User: The target is acyl-CoA thioesterase from Acidovorax cavernicola: MPAMVNEPDHAISSARHGHYAQYLEAARVALLAKFDCGDVQMQASGYVWPIIEMRMKYMAPLEFDQPVRIRATIVEWEHRLKIDYLISCLHTGRRLHKASSVQVALDMASRRMCWVSPPVLWEKLGVLVRTQ

The starting antibody Fv, numbered sequentially along each chain, is: VH: QVQLVQSGAEVKKPGASVKVSCKASGYTNNRYEFHWVRQAPGQGLEWMGETTRTGNGATYNEKFKGKATMTRDTSTSTAYMELSSLRSEDTAVYYCTIEDFDDDRLDYWGQGTLVTVSS VL: DIVMTQTPLSLSVTPGQPASISCRSSQSLLNGNGDNLLEWYLQKPGQSPKLLIYKASNRFSGVPDRFSGSGSGTDFTLKISRVEAEDVGVYYCFQLDYVPFTFGQGTKLEIK

Computed backbone of the complex, before any changes:
Amino acid sequence: MPAMVNEPDHAISSARHGHYAQYLEAARVALLAKFDCGDVQMQASGYVWPIIEMRMKYMAPLEFDQPVRIRATIVEWEHRLKIDYLISCLHTGRRLHKASSVQVALDMASRRMCWVSPPVLWEKLGVLVRTQ
Amino acid sequence: QVQLVQSGAEVKKPGASVKVSCKASGYTNNRYEFHWVRQAPGQGLEWMGETTRTGNGATYNEKFKGKATMTRDTSTSTAYMELSSLRSEDTAVYYCTIEDFDDDRLDYWGQGTLVTVSS
Amino acid sequence: DIVMTQTPLSLSVTPGQPASISCRSSQSLLNGNGDNLLEWYLQKPGQSPKLLIYKASNRFSGVPDRFSGSGSGTDFTLKISRVEAEDVGVYYCFQLDYVPFTFGQGTKLEIK
């Protein structure tokens, strides 16, 4: 089994009426920064990581000035970078929003999408890939 | 299919600790959260908390904070729950169960682990 | 905490007759997708709980069609159209909407 990938379990913010995408982006940025996998770092390794898919499940609305917990978790890394998100109310514990994002590596030199994620991702995440 | 196998029954003295394990098999990704549920003898079911998909993060029922510590080892597909400072009222069957991220339901359950606390 | 209240707490049923169990939540379990995050379990004697119904009305795989769930918001019902001997056990409703997640007290079903 690959090594565990940590998630930012304690991202707490006061929600305002706004775009769910902003909250998810903030969580993703914080998560990837923990592993030195931000846009700058990955670009320096020769890859960009466009988001190719985003799915959202609106379970309950975010209320004005509502404090929330945002949890982001890397769940796939071998062929694509998949991140799952959960937003819940800090006070009531209600589940508010679930989402998933999928990114794939694009090799900057060849301009081709990678079938297998570059090993630099696995090294930064501290995981072993089971490809056999 | 997903299968959950828990560690065997334990007998402990008051003040001791116990660590219950729950090994999952039959899945191909890390999209399951492990939940823990207890059942005292002759009593109903009580949700204790959940472990995050990737590790040491957990969400606890406030009743069990300080009593239970829930962890997960993704390399072995195993969830753990440690109970500390055991008392006789901690005697119960402890179940693990899983939730798939997309399905919003607890669909597979372990066989349960009886923990008995007696002098 | 969300309180889940089951009625009755005990049921004695002649085989072949219907049974009905009610569950009331102290807050609405209906979410923005139109789902009620309410589950029904059967715990047969000496066994782990088994999922019967999820999202208030969907039968889980392998559950006989004599089991049905209904209701929305705060009021939910599990019905067994014709009780069989294998249905003996304790039935629990469970909400998966608000942390801490909570079970009802259980309803013990017995055969007359």

Reply: All structures and affinity changes here are computed predictions, not measurements.

User: What does lysine in place of VH Arg31 do?

Reply: The arginine rests against target Val75 and Lys82, despite the latter's like charge, and forms a salt bridge with Asp84. Predicted affinity decreases. Lysine finds no stable contact, and VH Glu33 loses its bridge to target Arg71. Arginine's broad guanidinium group probably matters beyond its charge.

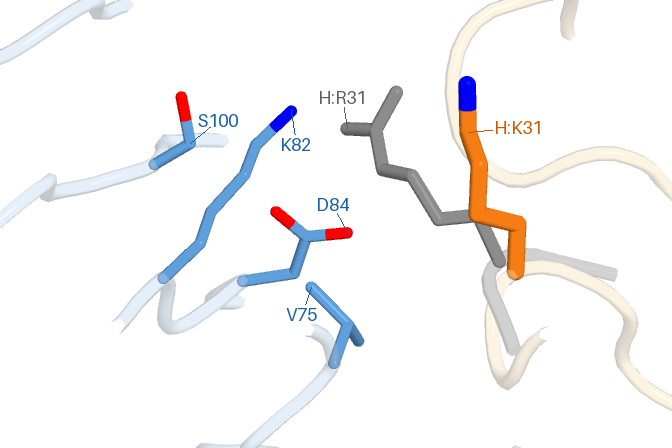
Lysine (orange) in place of VH Arg31 (gray), with target Val75, Lys82 and Asp84 (blue). Only one of the repeated predictions is pictured each time, with dashes for its possible hydrogen bonds; the discussion ignores those that don't recur across predictions.

User: How about tyrosine in place of VH Asn30, with glutamate in place of VH Phe101?

Reply: The asparagine grazes target Val75 and Trp77; the phenylalanine lies against target Asp84, Tyr85 and Lys98. Predicted affinity decreases sharply. No reliable pose emerges, so repulsion between glutamate and Asp84 is only a guess.

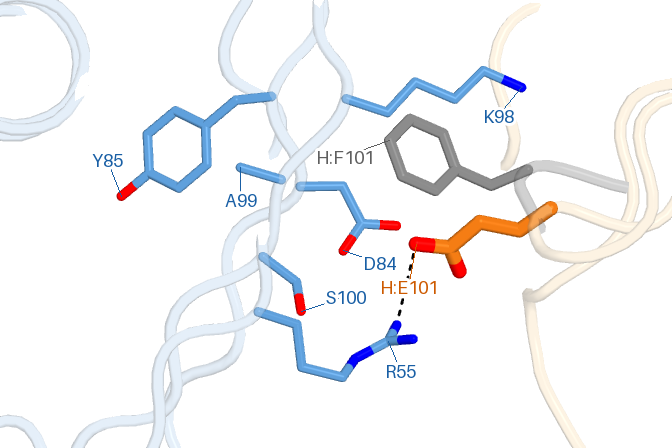
Glutamate in place of VH Phe101, with target Asp84, Tyr85 and Lys98.

User: And lysine in place of VL Asn33?

Reply: The asparagine touches target Lys57. This mutant's predicted affinity decreases. Lysine keeps that contact, plausibly bringing two positive charges too close.

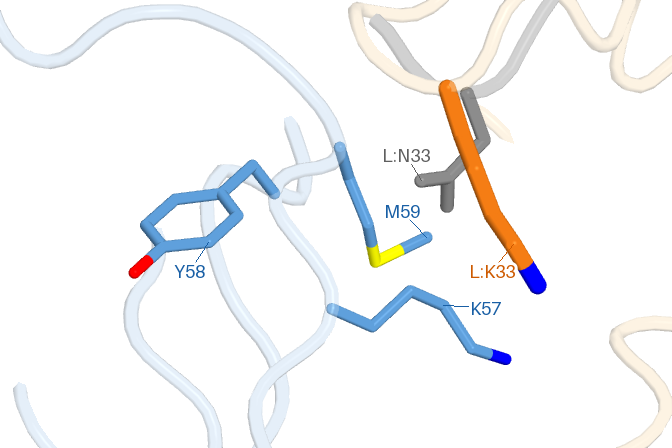
Lysine in place of VL Asn33, with target Lys57, Tyr58 and Met59.

User: What about threonine in place of VH Asp102 and glutamine in place of VL Leu30?

Reply: The original backbones hydrogen-bond to target Lys57 and Arg94, respectively. Predicted affinity decreases. Both bonds survive, so the contacts leave this unexplained.

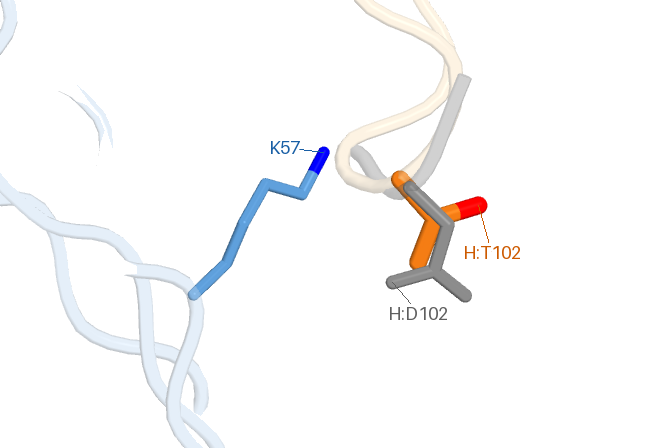
Threonine in place of VH Asp102, with target Lys57.

User: Tyrosine in place of VL Val99?

Reply: Valine touches target Gly93 and shares a backbone hydrogen bond with it. Predicted affinity increases, making this the working design. Tyrosine keeps those contacts and also reaches target Leu86 and Arg95. Its larger surface apparently outweighs a lost salt bridge between VH Glu50 and target Arg95.

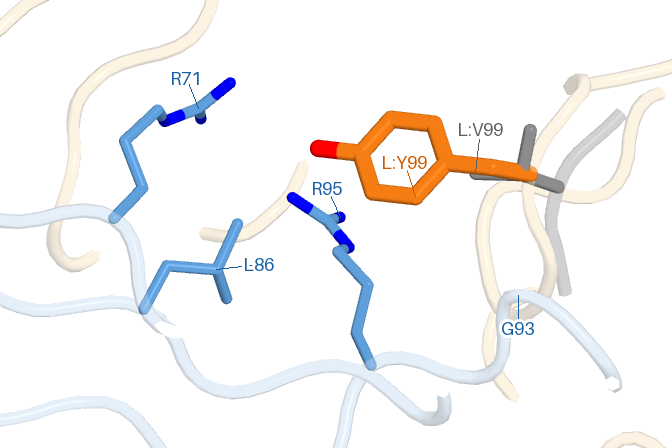
Tyrosine in place of VL Val99, with target Leu86, Gly93 and Arg95.

User: What follows from tyrosine in place of VH Arg31 and leucine in place of VH Glu50?

Reply: The arginine pairs with target Asp84, and the glutamate now with target Arg71. Against the working design, predicted affinity decreases. Tyrosine hydrogen-bonds to target Glu76 instead, while leucine hardly reaches Arg71. Either lost charge pair could be responsible.

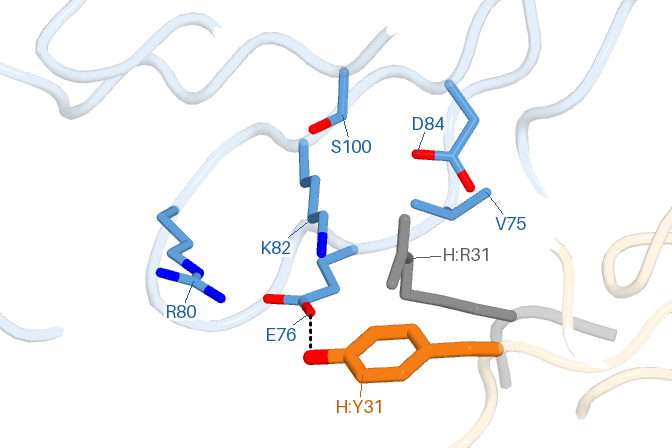
Tyrosine in place of VH Arg31, with target Val75, Glu76 and Asp84.

User: Methionine in place of VH Phe101, plus valine in place of VL Asn33?

Reply: The ring covers target Asp84, Tyr85 and Lys98; the asparagine now hydrogen-bonds to the backbone of target Tyr58. Together, the mutations decrease predicted affinity. Methionine retains only Lys98, and valine leans on target Met59. New polar contacts elsewhere seemingly cannot offset the lost packing and hydrogen bond.

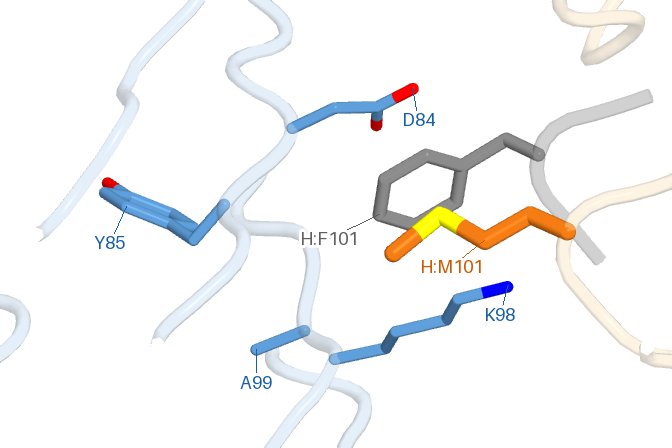
Methionine in place of VH Phe101, with target Asp84, Tyr85 and Lys98.

User: How about leucine in place of VH Phe101 and alanine in place of VL Phe101?

Reply: The VH ring occupies that same patch, and the VL ring meets target Arg95. Predicted affinity decreases. Leucine keeps just a backbone hydrogen bond to target Lys98, and alanine has no lasting contact. Both may be too small for their sites.

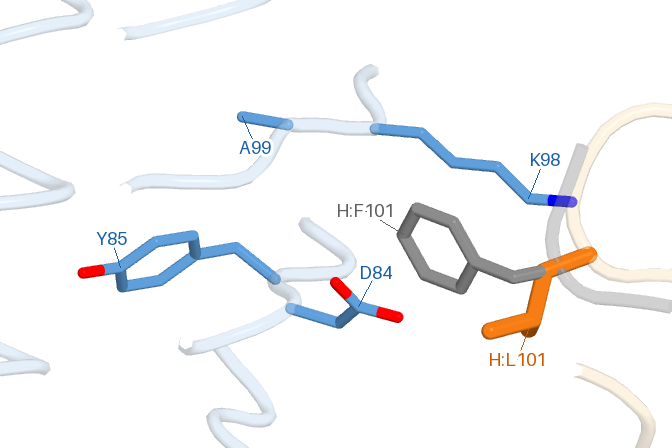
Leucine in place of VH Phe101, with target Asp84, Tyr85 and Lys98.

User: And glutamate in place of VH Gly57, with aspartate in place of VL Asn31?

Reply: The glycine only brushes target Pro8, and the asparagine target Met59 and Arg94. Predicted affinity increases, and both mutations join the working design. Glutamate settles against target Val5 and aspartate against Met59, while VH Asn30 engages target Val75. Added contact or negative charge near this basic surface may help, but neither mutation can be credited alone.

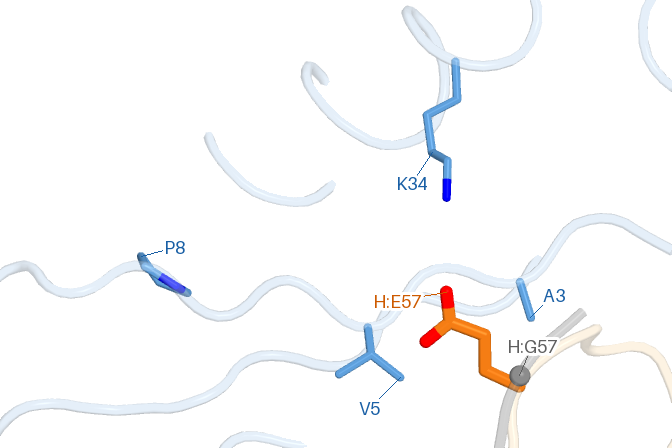
Glutamate in place of VH Gly57, with target Val5, Pro8 and Lys34.

User: What does leucine in place of VH Phe101 do by itself?

Reply: The ring still spans target Asp84, Tyr85 and Lys98. Predicted affinity decreases steeply. Only the backbone bond to Lys98 remains, and VH Asn30 and VH Arg31 lose packing against target Val75. The ring likely helps seat the neighboring loop too.

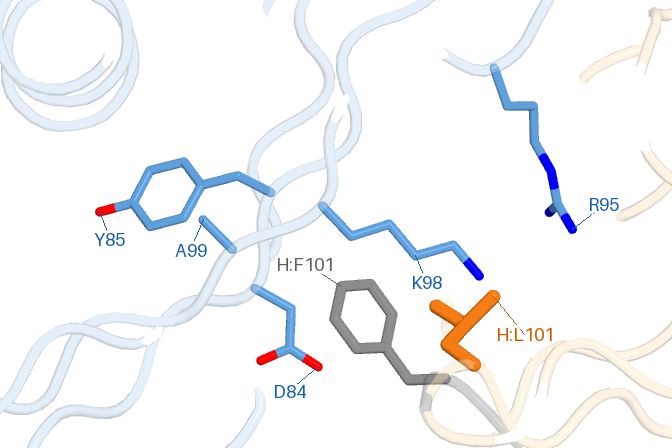
Leucine in place of VH Phe101, with target Asp84, Tyr85, Arg95 and Lys98.

User: Suppose that mutation comes with phenylalanine in place of VL Leu96?

Reply: The VL leucine's backbone hydrogen-bonds to target Arg95. Again there is a large decrease in predicted affinity. The new phenylalanine merely preserves that bond, while VH Leu101 touches target Asp84 and bonds to Lys98 but misses Tyr85. A ring added here apparently cannot replace the one removed.

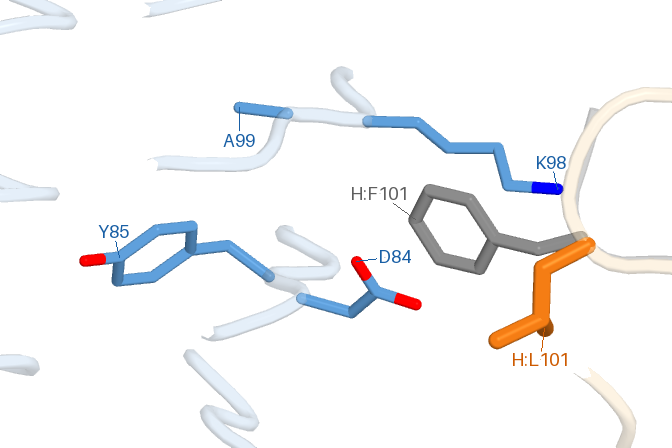
Leucine in place of VH Phe101, with target Asp84, Tyr85 and Lys98.

User: Arginine in place of VL Leu30?

Reply: Leucine hydrogen-bonds through its backbone to target Arg94. Predicted affinity is essentially unchanged, and the working design keeps leucine. Arginine makes the same bond, suggesting this contact depends little on the side chain.

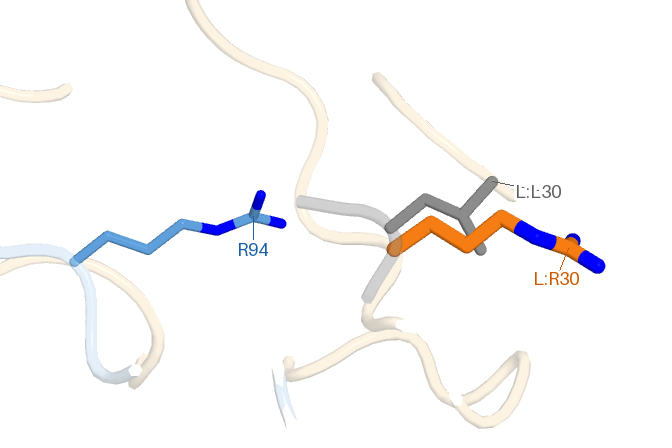
Arginine in place of VL Leu30, with target Arg94.

User: What about aspartate in place of VH Glu57 and serine in place of VH Asp104?

Reply: VH Glu57 touches target Val5, and VH Asp104 bridges target Lys57 and Lys98. Predicted affinity decreases greatly. The shorter acid only skims target Asn6 and Arg71, and serine offers just a hydrogen bond to Lys98. Lost charge pairing is a likely cause, though reduced reach may contribute.

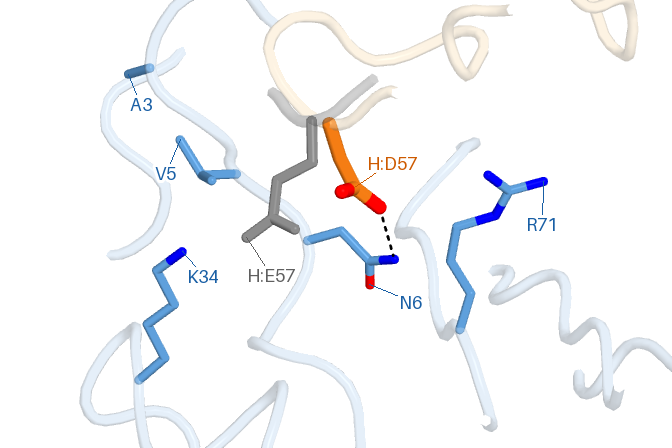
Aspartate in place of VH Glu57, with target Val5, Asn6 and Arg71.

User: And proline in place of VH Thr54, with valine in place of VL Tyr99?

Reply: The threonine contacts target Met1 and Trp77 and hydrogen-bonds to the Ile74 backbone; the tyrosine covers target Leu86, Ser88, Gly93 and Arg95. For this mutant, predicted affinity decreases. Proline scarcely meets target Thr73 and Ile74, and valine only grazes target Thr92 and Gly93. Loosening at either site could explain it.

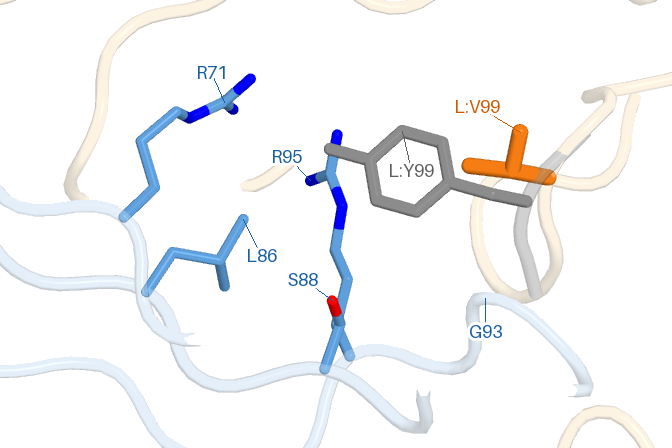
Valine in place of VL Tyr99, with target Leu86, Ser88, Gly93 and Arg95.

User: Which design is best overall?

Reply: The one carrying VH Glu57, VL Asp31 and VL Tyr99, with predicted affinity far above the start: VH: QVQLVQSGAEVKKPGASVKVSCKASGYTNNRYEFHWVRQAPGQGLEWMGETTRTGNEATYNEKFKGKATMTRDTSTSTAYMELSSLRSEDTAVYYCTIEDFDDDRLDYWGQGTLVTVSS VL: DIVMTQTPLSLSVTPGQPASISCRSSQSLLDGNGDNLLEWYLQKPGQSPKLLIYKASNRFSGVPDRFSGSGSGTDFTLKISRVEAEDVGVYYCFQLDYYPFTFGQGTKLEIK

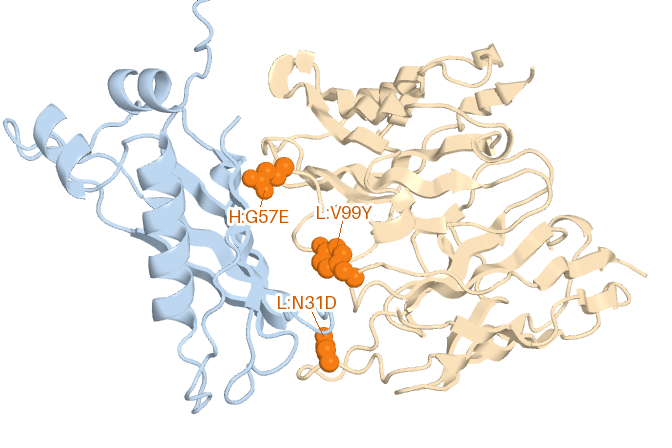
The final complex, with the target pale blue, the binder pale orange and changed side chains as orange spheres.

User: What does this target want from a binder?

Reply: The predictions favor acids facing its basic residues: VH Glu33 and VH Glu50 at target Arg71, VH Glu99 at target Arg95 and Lys98, VH Asp104 at target Lys57 and Lys98, and VL Asp97 at target Arg94. VH Glu57 and VL Asp31 are favored as a pair.

They also favor aromatic packing, most clearly VH Phe101 against target Asp84, Tyr85 and Lys98, and VL Tyr99 against target Leu86 and Arg95. VH Arg31 supplies a partner for target Asp84. They disfavor replacing those rings with smaller or flexible side chains, removing charge pairs, and putting lysine at VH position 31 or VL position 33.